Side-chain replacements in a nanobody designed against a helix-turn-helix regulator

The target is a helix-turn-helix transcriptional regulator from Burkholderiaceae.

Target sequence: MLSLSPTSSSSSAPDLAGANRHAARVPDRVSRAVERAVNFIDACFAEPISLSELAAVAELSISRFAVRFSAEIGVSPQQYVRLVRVRHAQRLLRRGMPPSIVAAEVGFFDQSHLCRHFKRVLGITPGEWLSTNG

Starting nanobody, numbered sequentially along its chain: QVQLQESGGGLEQPGGSLRLSCATSGVTSSIAAVGWYRQAPGKQRELVATFSRGGYTRYADFVEGRFTISRDNAKNTVYLQMNGLRPEDTAVYYCHAMSRSRRTRKAYDYWGQGTQVTVSS

A model of the two together, with the target as the first chain:
């Protein structure tokens, strides 16, 4: 029997574009290990974060951490970091910060890297987003 | 290195409101996030809300929009506004800070002593 379709990464829900109301939900049933990892990501997203570092914070092996995080949060640790970075990028862009500076401030390698992940998360580029929202 | 001082707990009726305060001092520039946890008798300590550098907030699902975390940078103080209080919100509420050293990149956790919130009919 085929499983029901998982949530698509191609979703461009409006709440990702402008609101933080669901962005950082921590389910009531999140294990302590995953909670520690989420808190670390939320606090340190602007700096490089490795999977091994997250696993150490969670006190799990890398493989167990990745599986548990995805099961409990609904996205991979890497995707969660990208989501957090993009949401902070939106806030900085609204304040008029140049995209190349925003990329560095939220932990992307450069402006191209920001634009690629911003589009993946929100469905449009930072420039397109600003012309309709800023 | 970082010190936390909670206040604002107390006794309230169901549906009432309280505002918790967490004053931070010491090496506050190293603080990456400040938040609130709670622990009811016989239960494990659980996350309530966090406020990270840059204004990013996160809430536990049980909050259901009733609580709001905020920061006053001039006072180095983080608040938890608790509205629509229910008996199940009865717990000791702890302020928590995570810092990360820029030099070593290690993360450290700091905890306050806790403040009691009691909600009774």
């Amino acid at each position: 029997m085929l499983s029901l379709s998982p949530t698509s990464s191609s979703s461009s829900a409006p709440d990702l574009a402008g609101a933080n109301r669901h962005a950082a939900r921590v389910p009531d049933r999140v294990s302590r290990a995953v909670e520690r990892a989420v808190n670390f990501i939320d606090a340190c997203f602007a700096e490089p974060i490795s999977l091994s570092e997250l696993a150490a914070v969670a006190e799990l092996s890398i493989s167990r951490f990745a599986v548990r995080f995805s099961a409990e949060i609904g996205v991979s640790p890497q995707q969660y970091v990208r989501l957090v970075r993009v949401r902070h990028a939106q806030r900085l862009l609204r304040r008029g910060m140049p995209p190349s500076i925003v990329a560095a401030e939220v932990g992307f390698f450069d402006q191209s890297h920001l634009c690629r992940h911003f589009k993946r998360v929100l469905g449009i580029t930072p420039g397109e987003w600003l012309s309709t929202n800023g | 290195q970082v010190q936390l001082q909670e206040s604002g707990g107390g006794l309230e009726q169901p549906g009432g409101s309280l505002r918790l305060s967490c004053a931070t001092s010491g090496v506050t520039s190293s603080i990456a996030a400040v938040g609130w946890y709670r622990q009811a008798p016989g239960k494990q300590r659980e996350l309530v809300a966090t406020f990270s550098r840059g204004g990013y907030t996160r809430y536990a699902d049980f909050v259901e929009g009733r609580f709001t975390i905020s920061r006053d940078n001039a006072k180095n103080t983080v608040y938890l506004q608790m509205n629509g209080l229910r008996p199940e919100d009865t717990a000791v509420y702890y302020c928590h800070a995570m810092s990360r050293s820029r030099r070593t990149r290690k993360a450290y956790d700091y905890w306050g002593q806790g403040t009691q919130v009691t909600v009774s009919s």

All structures and binding outcomes here are a model's predictions, not measurements.

The first mutant combines R53Q in CDR2 with A107P in CDR3 and ranks about level with the starting design, which remains the reference, the best design so far. Neither arginine nor glutamine at position 53 holds a lasting contact with the target. A107 lies against the target's F40, and proline keeps that nonpolar contact while reaching the target's V57 in a shifted pose. The added packing brings the pair no net benefit.

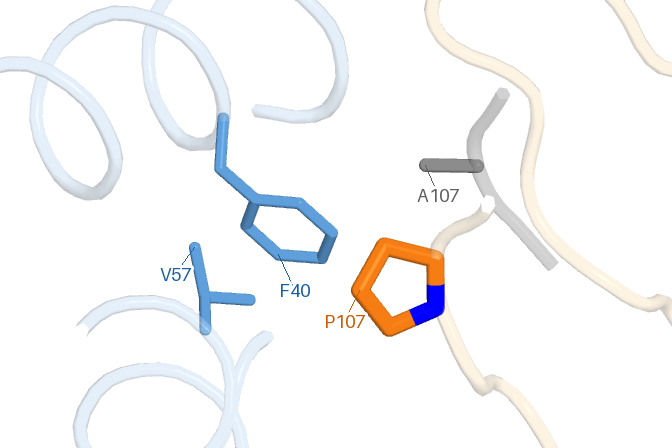
A107P beside target residues F40 and V57, with the old side chain in gray, the new one in orange and the target's residues in blue. In every panel, a dashed line is a polar contact in that particular model; a bond that most other predictions lack is treated as absent in the text.

S52A and Y56V, both in CDR2, are predicted to be tolerated without gain, and the reference stands. Alanine still touches the target's A43 but lacks the hydroxyl with which serine hydrogen bonds to the backbone of target D42. Y56 rests on the target's D42, R87 and H88 and hydrogen bonds to R87, whereas valine meets F45 and H88. Either these hydrogen bonds contribute little or the new nonpolar contact makes up for them.

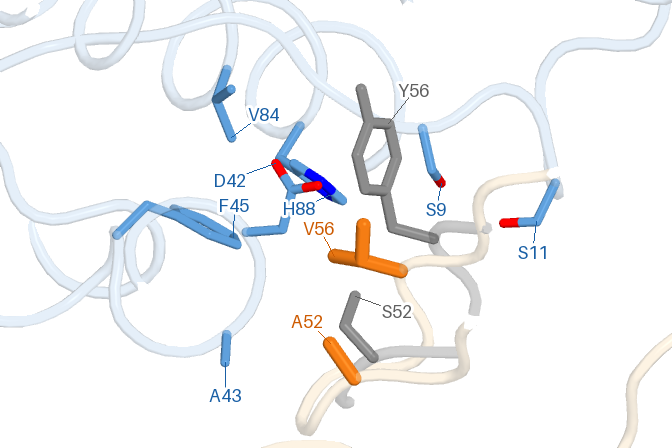
S52A and Y56V, with target residues including D42, A43, F45 and H88.

R105V in CDR3 leaves the ranking essentially unchanged and is not kept. The arginine's hydrogen bond to the backbone of target P48 gives way to packing between valine and target E53. As the pose moves, the binder's R102 forms a salt bridge with target E47, which may offset the loss.

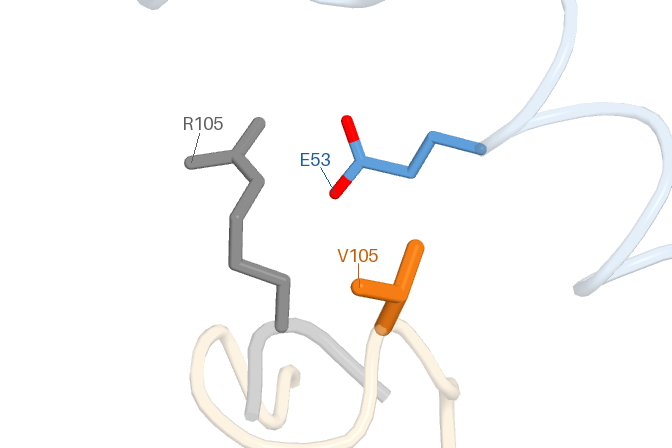
R105V near target E53, with the old binder laid onto the new pose.

With A32I in CDR1 and Y56W in CDR2, the nanobody is more likely to bind, by the model, and this mutant becomes the reference. A32 only grazes the target's A43, while the longer isoleucine lies against both F40 and A43. Tryptophan gives up the tyrosine's hydrogen bond and spreads its larger ring over the target's L4, F45, H88 and R91. In the adjusted pose, binder Y37 hydrogen bonds to target E35, binder M98 meets target R36 and binder D109 pairs with target R32, although binder R105 releases target P48. Both replacements plausibly bury more nonpolar surface, but their contributions cannot be separated.

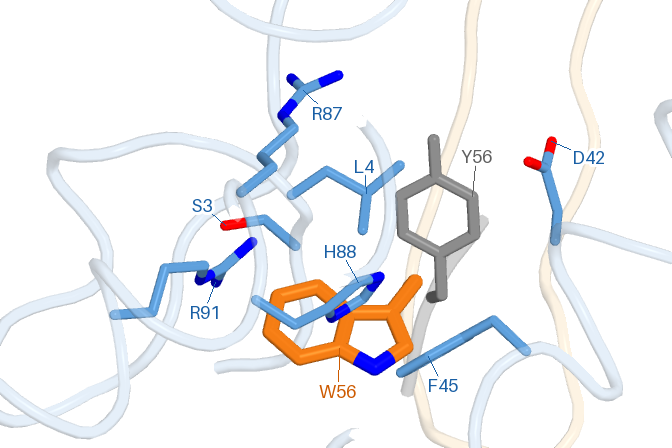
Y56W among target residues including L4, F45, H88 and R91.

R58G in CDR2 ranks far lower and is discarded. In the reference, R58 hydrogen bonds to the target's N39 and forms a salt bridge with D42, about one turn along the same helix. Glycine has no side chain to do either. The model cannot place this mutant on the target with confidence, so blaming the lost bonds is an inference from the reference structure.

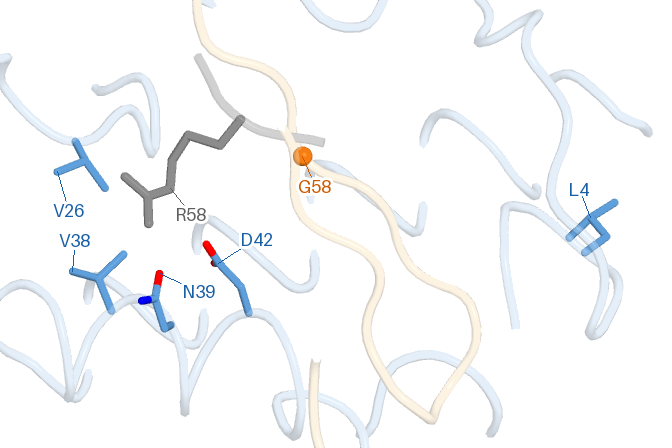
R58G, with target residues including V26, V38, N39 and D42.

A107V yields a better predicted binder and is carried forward. The alanine, which in the current reference touches target V57, gives way to a valine that sits against target F40 and hydrogen bonds through its backbone to target R36. The pose also shifts, adding hydrogen bonds from binder S52 to the backbone of target D42 and from binder H96 to target R32. A branched aliphatic group probably covers the aromatic ring better than a methyl. Proline also touches F40 yet brings no gain, though with a second replacement and in a different background.

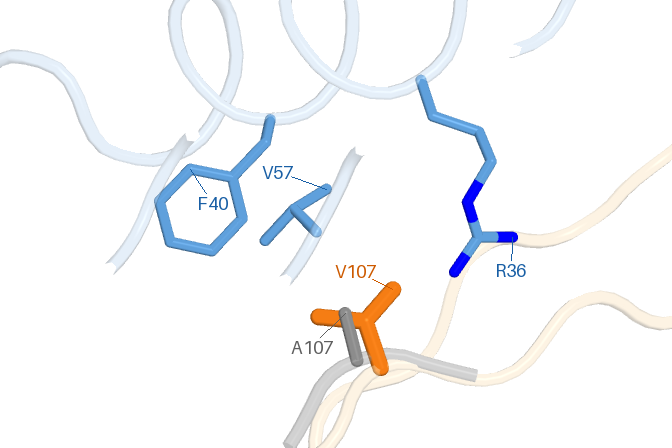
A107V with target residues R36, F40 and V57.

T50W in CDR2 is predicted to be severely damaging, so threonine stays. T50 makes only glancing contact with the target's N39, and tryptophan packs against it, but the nanobody moves. Binder S52 loses its hydrogen bond, and binder W56 slides from the target's D42 and R87 toward F45 and R91. There may be too little room here for an indole ring, so that a closer local contact comes at the expense of the surrounding fit.

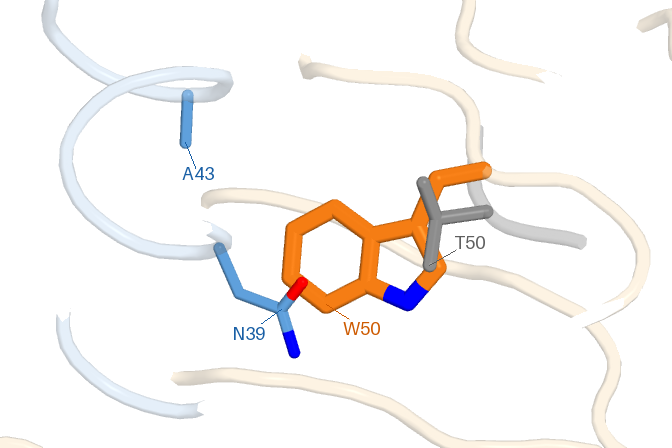
T50W with target residues N39 and A43.

The mutant carrying S52T and G55R in CDR2 ranks lower than the reference and is set aside. Threonine preserves serine's hydrogen bond to the target's D42 backbone and its contact with A43, and adds packing on D42. G55 has no stable partner, whereas arginine there brings a positive charge close to the target's R95. In the altered pose, binder R53 bonds to the backbone of target A43 while binder H96 parts from target R32. Charge repulsion is a plausible cause, but crowding by threonine's extra methyl cannot be excluded.

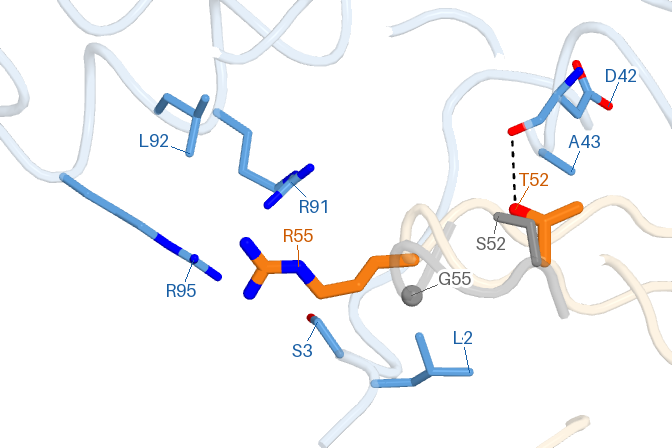
S52T and G55R, with target residues including D42, A43 and R95.

S52R makes a much poorer predicted binder, leaving the reference as it is. Arginine exchanges serine's hydrogen bond to the backbone of target D42 for a salt bridge with its side chain, and still touches target A43. The nanobody is displaced, however, and its Y37, F62 and M98 lose contacts with the target's N39, D28 and F40, respectively. Position 52 seems to need a small residue, and a complementary charge does not repay the cost of fitting a long one.

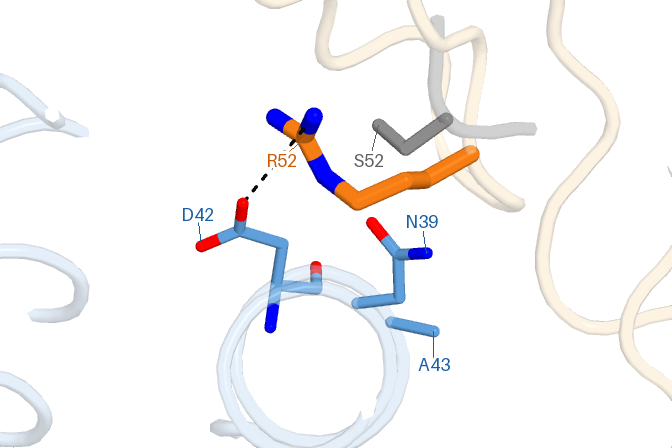
S52R with target residues N39, D42 and A43.

A33L in CDR1 is predicted to be advantageous and joins the reference. Alanine makes no persistent contact here, while leucine extends to the target's N39 and A43, which share one face of a helix. The pose adjusts, and the binder's S52 and H96 lose their hydrogen bonds to the target. Filling the space over this helix apparently matters more than keeping those bonds.

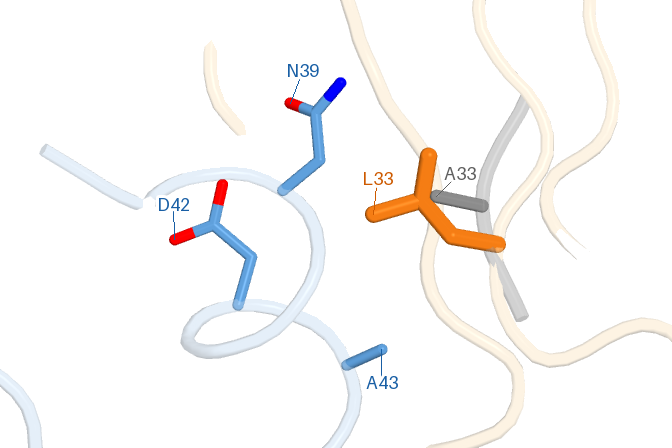
A33L with target residues N39, D42 and A43.

By the model, R58W leaves the nanobody far less likely to bind, and it is rejected. The reference arginine lies against the target's V26 as well as bonding to N39 and D42, whereas tryptophan finds no lasting partner. As the pose changes, binder I32 reaches target C44, but the framework loses hydrogen bonds from Y37 to target N39 and from the D61 and F62 backbones to target D28. Bulk alone appears to be no substitute for arginine's charge and hydrogen bond donors.

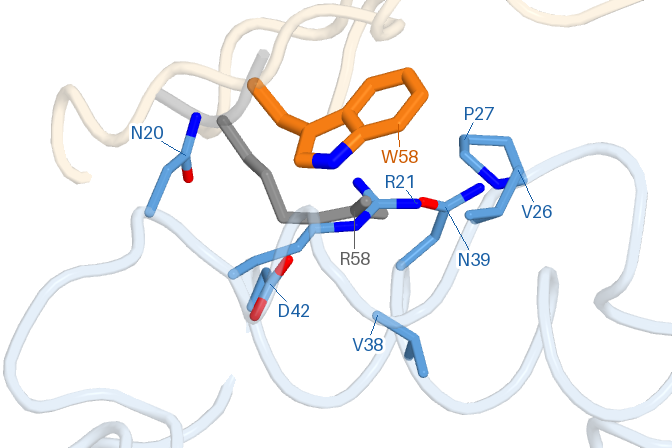
R58W, with target residues including V26, N39 and D42.

R58N ranks lower and is not retained. Asparagine hydrogen bonds to the target's R87 in place of arginine's contacts with V26, N39 and D42. The nanobody shifts, restoring the backbone bond from its V107 to target R36 but breaking those from its D61 and F62 to target D28. The short, neutral amide cannot form a salt bridge, although its alternative bond may explain why it costs less than glycine or tryptophan.

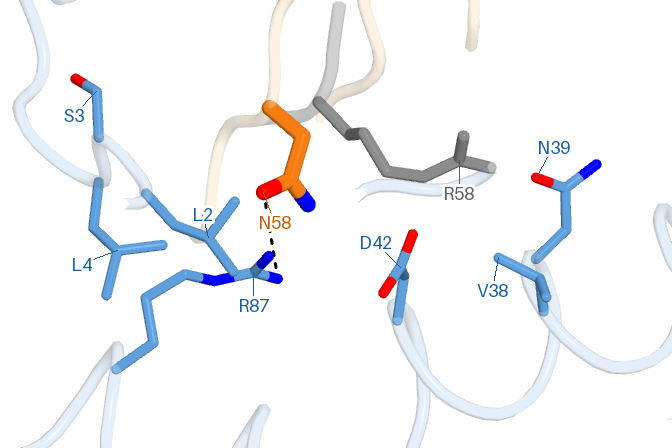
R58N, with target residues including N39, D42 and R87.

R100G in CDR3 is predicted to be damaging, and the reference keeps its arginine. R100 lies along the target's F40 and forms salt bridges with E47 and E53, all of which glycine forfeits. In the new pose, binder R102 takes over target E47, binder R105 packs against target E53, and the V107 backbone bonds to target R36. These neighbours may soften the loss, but they do not seem to replace a side chain that serves both the aromatic ring and the acidic patch.

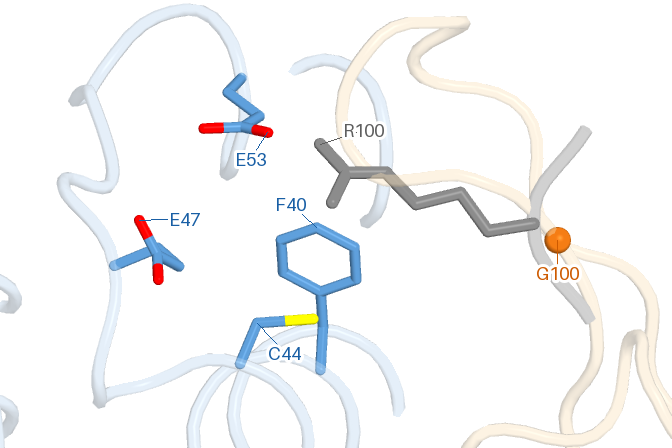
R100G with target residues F40, C44, E47 and E53.

The R58H mutant is a far poorer predicted binder and is dropped. Histidine merely brushes the target's D42 and R87, reproducing none of arginine's hold on V26, N39 and D42. It is shorter and mostly uncharged at neutral pH. Because the overall pose is preserved, this result points more directly to the arginine's own interactions as what is missing.

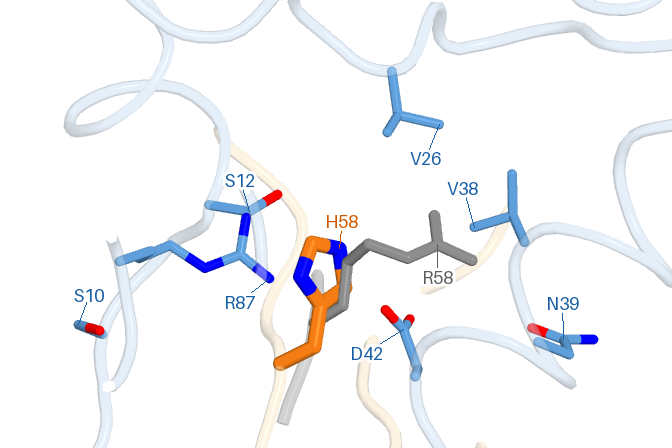
R58H, with target residues including V26, N39, D42 and R87.

T57Y in CDR2 ranks about the same as the reference and is not adopted. Threonine has no regular contact with the target, and even tyrosine only skims its R91. A shift in pose recovers the backbone bond between binder V107 and target R36, with no evident benefit.

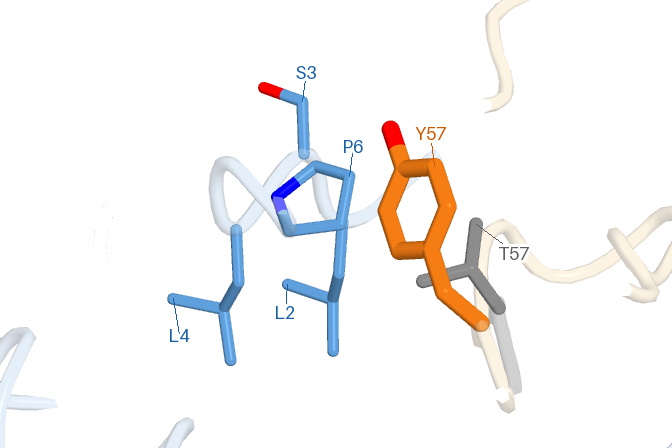
T57Y with target residues L2, S3, L4 and P6.

T57K is predicted to be tolerated, with no gain, and the reference is unchanged. Lysine, like threonine, forms no stable contact with the target. The indifference to both an aromatic and a charged replacement suggests that this side chain lies outside the working interface, despite sitting between W56 and R58.

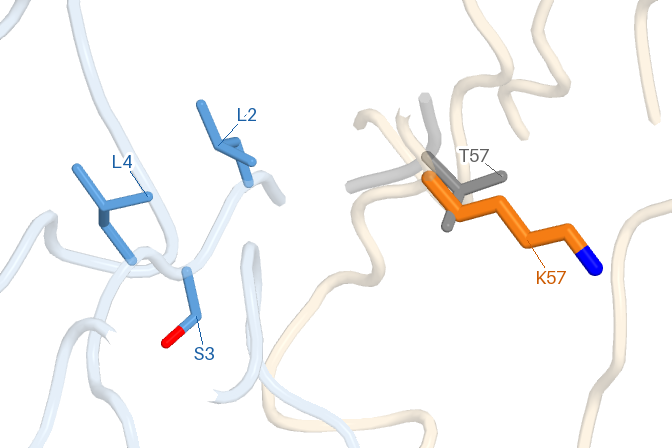
T57K with target residues L2, S3 and L4.

The best design overall carries A32I, A33L, Y56W and A107V. It ranks far higher than the starting nanobody, and its interface is predicted with confidence.

Final sequence: QVQLQESGGGLEQPGGSLRLSCATSGVTSSIILVGWYRQAPGKQRELVATFSRGGWTRYADFVEGRFTISRDNAKNTVYLQMNGLRPEDTAVYYCHAMSRSRRTRKVYDYWGQGTQVTVSS

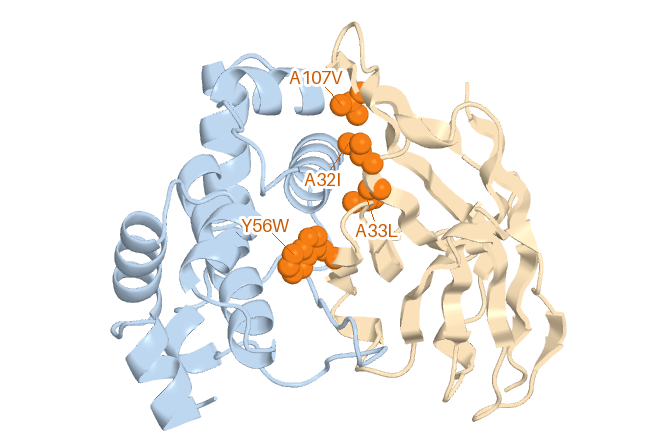
The final complex, with the target in pale blue, the binder in pale orange and the side chains that differ from the start as orange spheres.

Against this target, the predictions favor nonpolar packing over the helix face bearing N39, F40 and A43. The binder supplies it through I32, L33, M98 and V107, while the large ring of W56 covers the target's F45, H88 and L92. The gains at positions 33 and 107 are each seen alone, and those at 32 and 56 only as a pair.

Around this core, the predictions favor long, complementary charges. Arginine at 58, reaching the target's N39 and D42, outranks every alternative tried, and arginine at 100 suits the target's F40, E47 and E53. Binder D109 pairs with the target's R32 and R36, and framework residues Y37, D61 and F62 hydrogen bond to the target's E35, N39 and D28 between them, although these binder positions are untested. Position 57 accepts varied side chains, and 105 tolerates valine. The changes to avoid, by the model, are removing the arginine at 58 or 100, placing bulky residues at 50 or 52 and, less certainly, bringing a positive charge at 55 close to the target's R95.